The surface this binder covers is a mostly helical patch, edged by loops and a little strand, where hydrophobic side chains lie among charged ones. It belongs to a phosphotransferase system HPr family protein from Spirochaetaceae.

Target sequence: MITRELTVTNPKGIHVRPSGLLYKAALKHQSRIVLSKNGQQADCREIVMILALGAQQGDIITLQVEGPDEVEAAAEIEEIFSLNFMDTD

The binder is a helical miniprotein of 92 residues.

Starting sequence: SRFEVLDQMADVLRQIKRAARNNPEIARTFRRLARSQRKYVVKLLRAEDLGDDFNRELDRELRALIREFEDAMRSLRRNYGVDFENEDLRYN

A model of the two together, with the target as the first chain:
Amino acid sequence: MITRELTVTNPKGIHVRPSGLLYKAALKHQSRIVLSKNGQQADCREIVMILALGAQQGDIITLQVEGPDEVEAAAEIEEIFSLNFMDTD
Amino acid sequence: SRFEVLDQMADVLRQIKRAARNNPEIARTFRRLARSQRKYVVKLLRAEDLGDDFNRELDRELRALIREFEDAMRSLRRNYGVDFENEDLRYN
């Protein structure tokens, strides 16, 4: 299992389009990808759970990844955060 | 845009979830709306991946989803006094 702490740096936070990127990444991998904020957990295969986190700019999110491709899956999620969810809107 | 309206709906859902903590009828409404939004968002994301630039069905479904949210918001306000601040669901 891989555990990381990631910071939300995009101004609008994790709303629908960023959630879609995380959701699509989760579908590409066999590993379970869970984001947590303040004890609230979101399985990234459930896009409504990601939206429900209400993550805003500056929030620190705990990433937990467990599975056969956990290294690759974690790296993709970390890249998405580092690219500000490719948020061009 | 479609994504902007869905972001407004996500905010509405967070407000409903907060109100639902101790009220199973409000919690039922939350689950219904969340399921409806999830189904639409997944369909929209798939259409975007396929490059479906113009999709009248997606627009009709979004307008139907907006009506479902507005009806539920009106009912929650009337029946349980739930107050929704700064939420206008608009789509051209």

All structures here are computed, and the effect of each substitution is inferred from those models rather than measured. Each design is compared with the parent, the best design so far.

How does a design with D7M, R14L, R38I and E48F stack up against the parent?

Prediction: Far behind it. No reliable complex emerges. In the parent, the binder's Asp7 hydrogen-bonds to target His15 and the Val16 backbone, and its Arg14 to the target's Leu51 backbone. Binder Arg38 and Glu48 form salt bridges with target Glu46 and Arg17, respectively. Hydrophobic replacements cannot make these bonds, though no single substitution can be blamed.

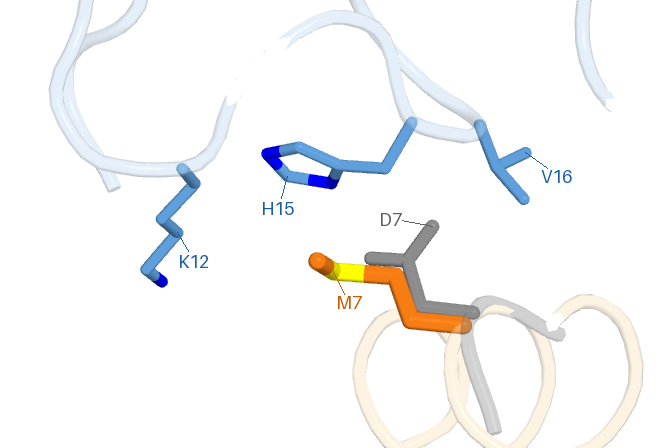
D7M overlaid on the parent's pose near target Lys12, His15 and Val16, with the old side chain gray, the new one orange and target residues blue. These views use one predicted model apiece and draw its polar contacts as dashes; some don't hold up in repeat predictions, and the text doesn't count them.

Would swapping the parent for the L45D design improve binding?

Prediction: No, a large setback. The binder's Leu45, in helix 2, lies against target Gly20, Tyr23 and Lys24, and with aspartate the model cannot place the binder with confidence. Covering this patch probably calls for a nonpolar side chain, since a charge is costly to remove from water.

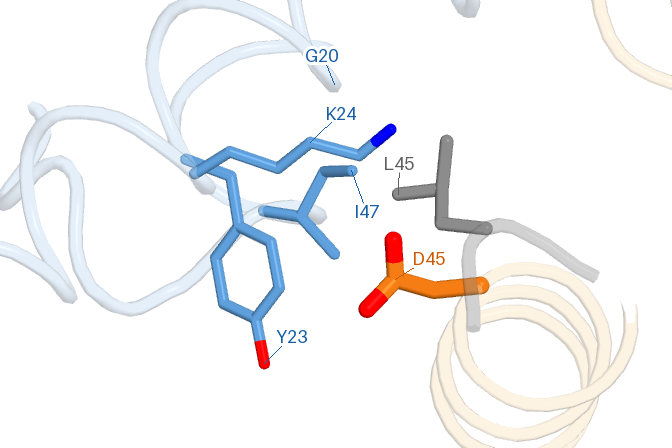
L45D overlaid on the parent's pose near target Gly20, Tyr23 and Lys24.

Does R38Q strengthen the binder's hold on the target?

Prediction: Yes, greatly. The binder's Arg38, in helix 2, pairs with target Glu46 and touches Val48. Glutamine gives up that salt bridge but nestles against target Tyr23 and Ile47, hydrogen-bonding to Tyr23 and the Ile47 backbone. The shorter, neutral amide seems to fit more closely, despite contacts lost at binder Arg14 and Leu45. This design becomes the parent.

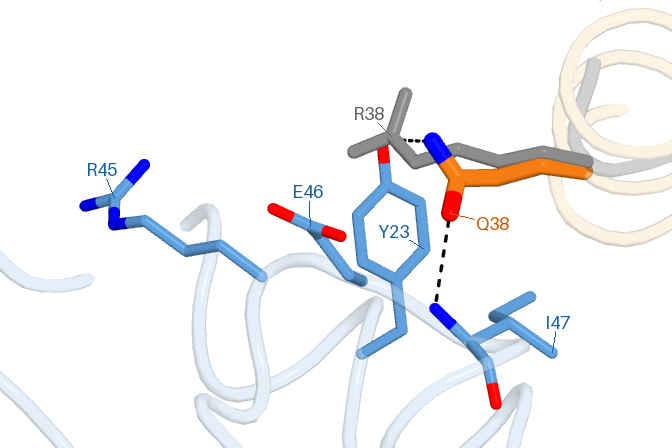
R38Q with target Tyr23, Arg45, Glu46 and Ile47.

What effect do A10R, Q38E, L45H and D49E together have on binding?

Prediction: Strongly unfavourable. The binder has no dependable placement. In the parent, its Ala10 grazes target Val16 and Leu51, Leu45 covers target Gly20 and Leu21, and Asp49 pairs with target Lys24. Arginine and histidine may be too bulky or polar for their sites, while glutamate at 38 loses the amide's hydrogen-bond donor. These possibilities cannot be separated.

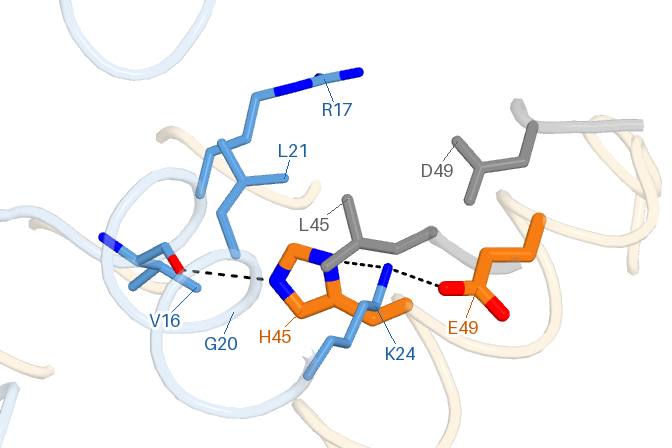
L45H and D49E near target Arg17, Gly20, Leu21 and Lys24.

Is the design with Q37M and Y40V better, worse or a tie?

Prediction: Better. In helix 2, the binder's Gln37 only brushes target Val16, whereas Met37 rests against target Val48, a natural partner for a flexible, nonpolar chain. Position 40 makes no lasting contact either way. Binder Ala10 and Arg14 also gain contacts with target Leu51, while binder Val41 leaves target Val16. The credit belongs to the pair, and both are carried forward.

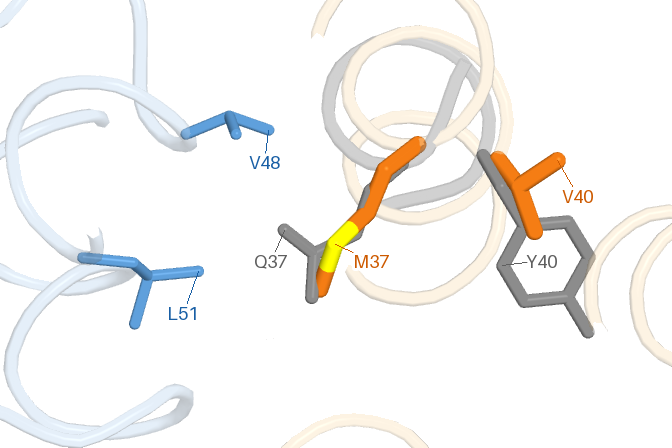
Q37M and Y40V with target Val48 and Leu51.

Where does a design with E4R, M9I, R63Y and D83R stand relative to the parent?

Prediction: Ahead of it. None of these positions, spread over helix 1, helix 3 and a loop, steadily touches the target before or after. Elsewhere, binder Ala34 and Leu45 gain contact with target Val48 and Lys24, while binder Leu6 and Phe30 lose target Val16 and Met49. The contacts offer no clear explanation. All four substitutions are kept.

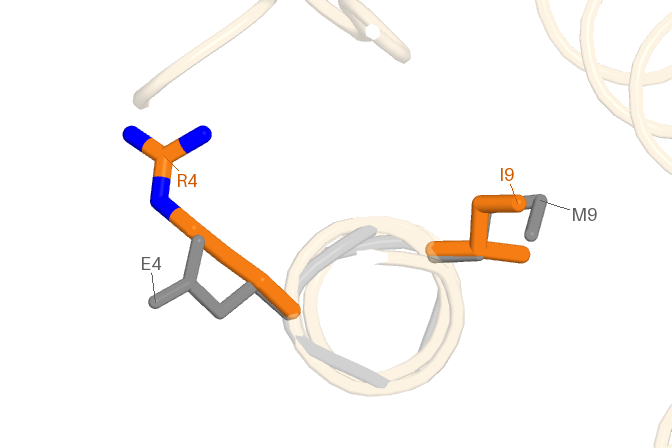
E4R and M9I, with no target residue close enough to draw.

Would adopting E85V and L89I be an improvement?

Prediction: No, a lateral change. Both positions sit in a binder loop and stay clear of the target, so the added hydrophobic character has no partner there. The parent stays.

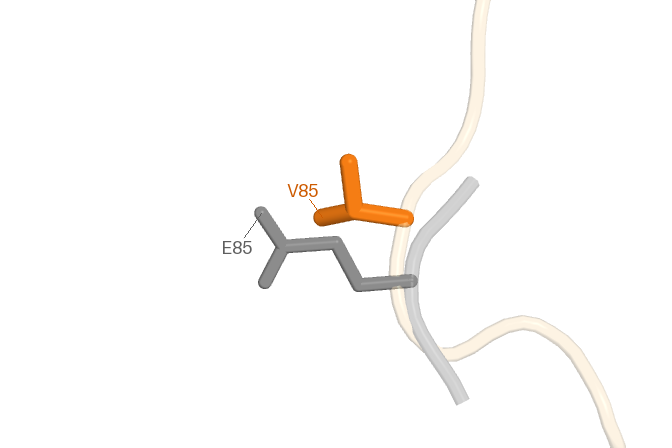
E85V, with no target residue close enough to draw.

Do L45K and D49S tighten the binder's grip?

Prediction: No, binding gets much weaker. The binder's Leu45 covers target Gly20, Tyr23 and Lys24, but lysine only skims Gly20 and Ile47. Serine at 49 loses the salt bridge to target Lys24. The pair plausibly undoes both the nonpolar cover and the charge pairing at this end of helix 2.

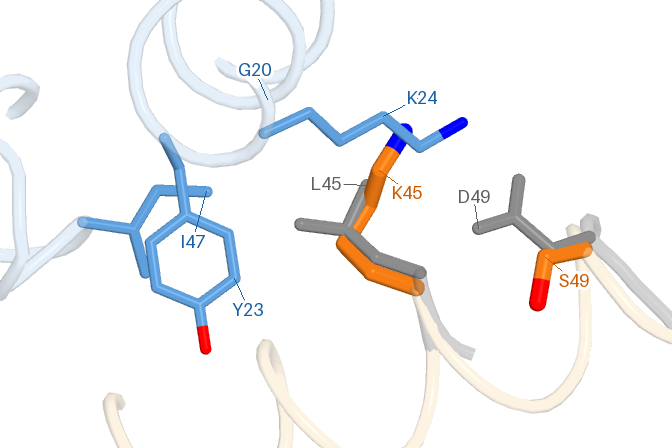
L45K and D49S with target Gly20, Tyr23, Lys24 and Ile47.

How would you characterise the effect of F3L and D7Q?

Prediction: Binding suffers greatly. In helix 1, the binder's Phe3 spans target Val16 and Arg17, while leucine reaches only Val16. Gln7 bonds to the target's Leu51 backbone, abandoning Asp7's bonds to His15 and the Val16 backbone. A short carboxylate probably suits those neighbouring donors better, although both substitutions may contribute.

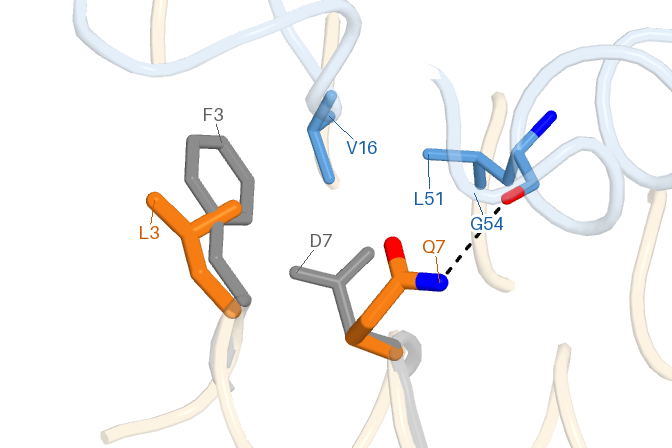
F3L and D7Q with target Val16, Leu51 and Gly54.

Which tag fits the design with F3Y and E48L: better, worse or tie?

Prediction: Worse, by a wide margin. The binder's Tyr3 keeps Phe3's contact with target Val16 but loses Arg17, and leucine at 48 cannot replace glutamate's salt bridge to that same arginine. Binder Asp7 also loses its bond to target His15. Releasing target Arg17 from both sides may explain the drop.

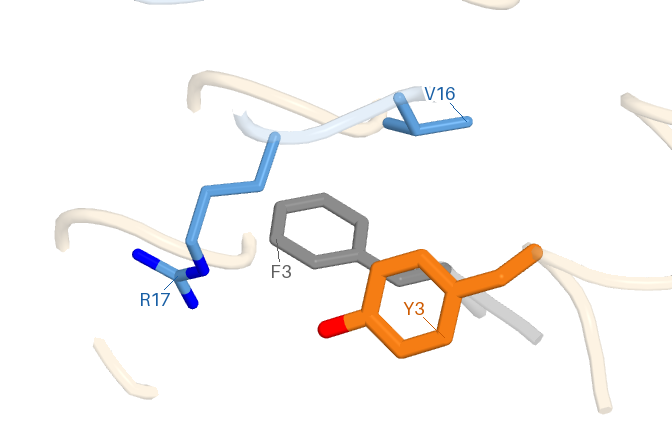
F3Y with target Val16 and Arg17.

How does a design with F3M and Q38V compare with the parent?

Prediction: Behind it. The binder's Met3 keeps target Arg17 but loses Val16. In this parent, binder Gln38 lies against target Glu46 and Val48 and hydrogen-bonds to the Ile47 and Val48 backbone. Valine, with no polar group in its side chain, retains only the nonpolar Val48 contact. Either loss could matter.

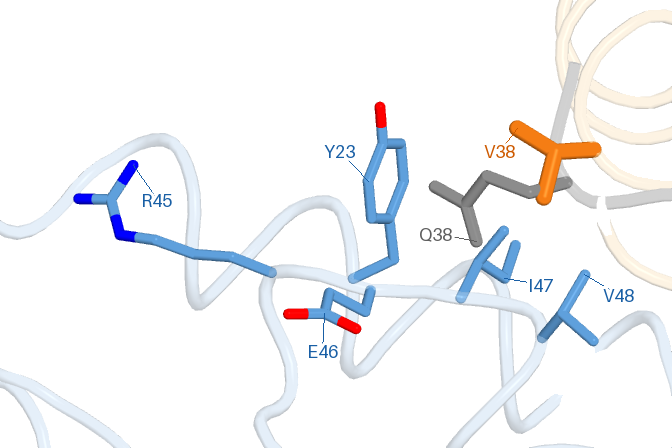
Q38V with target Glu46, Ile47 and Val48.

Would trading the parent for the K39R design help?

Prediction: No, a sideways move. Binder position 39 adjoins Gln38, but the helix turns it aside, and neither lysine nor arginine settles against the target. The charge is also unchanged, so the parent stands.

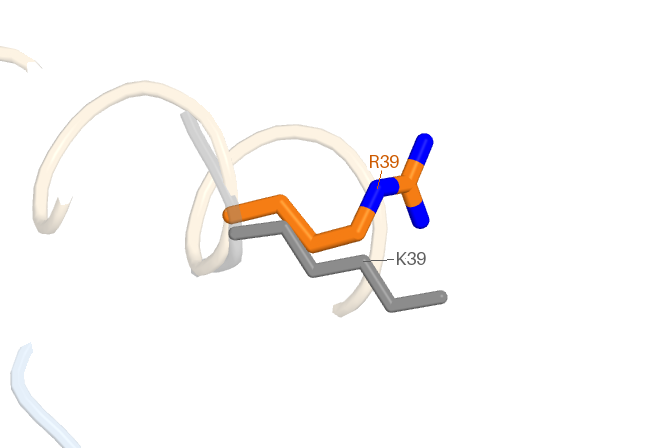
K39R, with no target residue close enough to draw.

Do K17R and Q38N strengthen binding?

Prediction: No, binding weakens. The binder's Lys17, in helix 1, hydrogen-bonds to target Gln40 and the Ala52 backbone; arginine keeps the backbone bond but merely leans on Gln40. Binder Asn38 preserves glutamine's backbone bonds yet loses contact with target Glu46. Side-chain length may matter even when the chemistry is conserved.

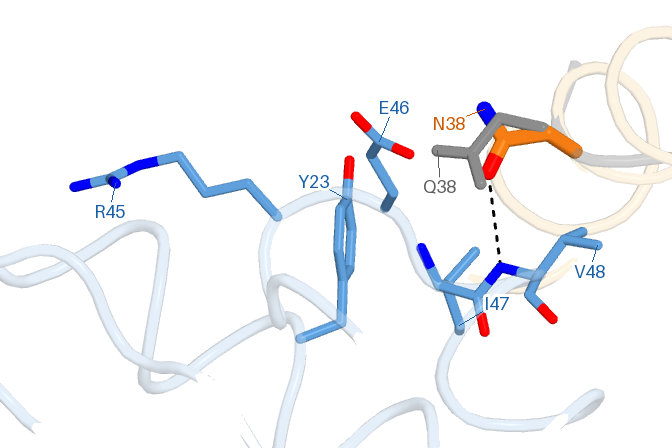
Q38N with target Glu46, Ile47 and Val48.

What do A10M and K17R do to binding?

Prediction: The effect is strongly unfavourable. The binder's Ala10 touches target Leu51, and methionine extends to Val48 and Ala52 as well. Arginine at binder position 17 keeps lysine's hydrogen bonds this time. However, binder Asp7 loses its His15 bond and its snug fit against target His15 and Val16. Extra bulk may displace helix 1, so new contacts need not mean a better fit.

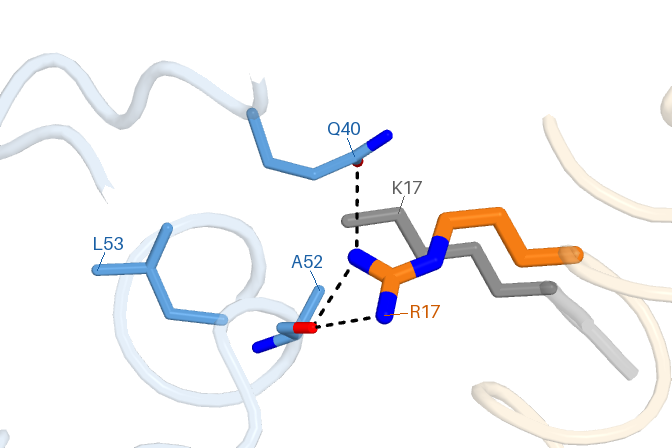
K17R with target Gln40, Ala52 and Leu53.

Is the design with Q38K and E48Q a win, a loss or a tie?

Prediction: Roughly a tie. The binder's Lys38 trades glutamine's backbone bonds for a salt bridge with target Glu46. Binder Gln48 gives up the salt bridge to target Arg17, only grazing it and Lys24. The effects may cancel or may each be small, but neither original residue appears indispensable. The parent is retained.

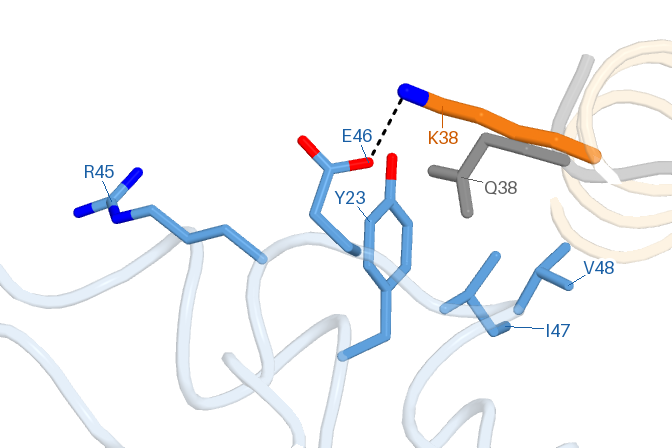
Q38K with target Arg45, Glu46, Ile47 and Val48.

How does a design with V5T and L44V measure up?

Prediction: Ahead of the parent. Neither position, in helices 1 and 2, holds a contact with the target before or after. Binder Leu6 and Phe30 regain target Val16 and Met49, while binder Leu45 loses target Lys24. A subtle shift of the helices is possible, but the cause is unclear. Both substitutions are kept.

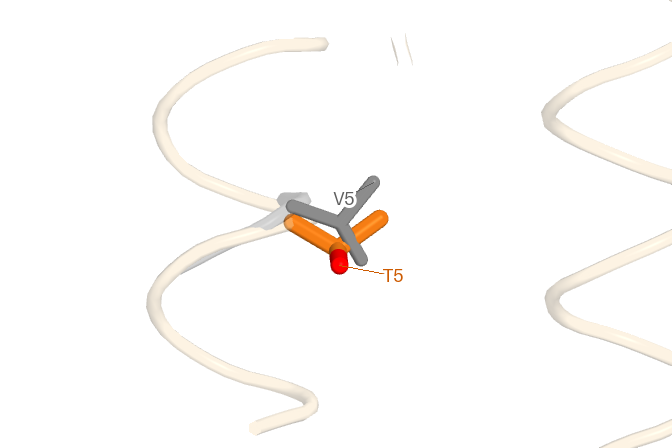
V5T, with no target residue close enough to draw.

That design is the best overall, carrying E4R, V5T, M9I, Q37M, R38Q, Y40V, L44V, R63Y and D83R. It is predicted to bind far better than the start, with a confidently modelled interface.

Final sequence: SRFRTLDQIADVLRQIKRAARNNPEIARTFRRLARSMQKVVVKVLRAEDLGDDFNRELDRELYALIREFEDAMRSLRRNYGVRFENEDLRYN

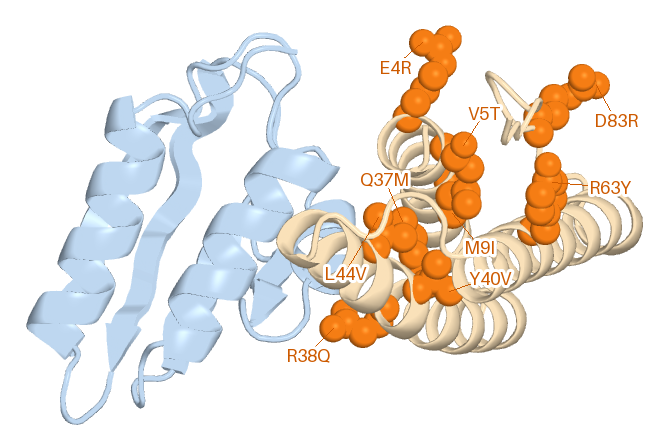
The final complex, with the target pale blue, the binder pale orange and side chains that differ from the start as orange spheres.

So what does this target want? The predictions favor a nonpolar centre with well-fitted polar partners around it. On binder helix 1, that means Phe3 across target Val16 and Arg17, Asp7 bonding to target His15 and the Val16 backbone, and a small Ala10 against target Leu51. Binder Arg14 and Lys17 donate hydrogen bonds to the target's Leu51 backbone and Gln40.

On helix 2, they favor hydrophobic residues at 30, 34, 37, 41 and 42 over target Ile47, Val48, Met49, Ala52 and Tyr23, with Leu45 covering target Gly20 and Tyr23. Glutamine at 38 reaches the target's Ile47 and Val48 backbone and outperforms arginine. Acidic residues at binder 48 and 49 complement target Arg17 and Lys24, although the Gln48 and Lys38 combination is tolerated.

The models argue against charged or polar residues at binder position 45, bulk at 10, shorter side chains at 38, and replacing Phe3 or Asp7. Of these warnings, only aspartate at 45 is tested alone, so the others remain inferences from combined substitutions.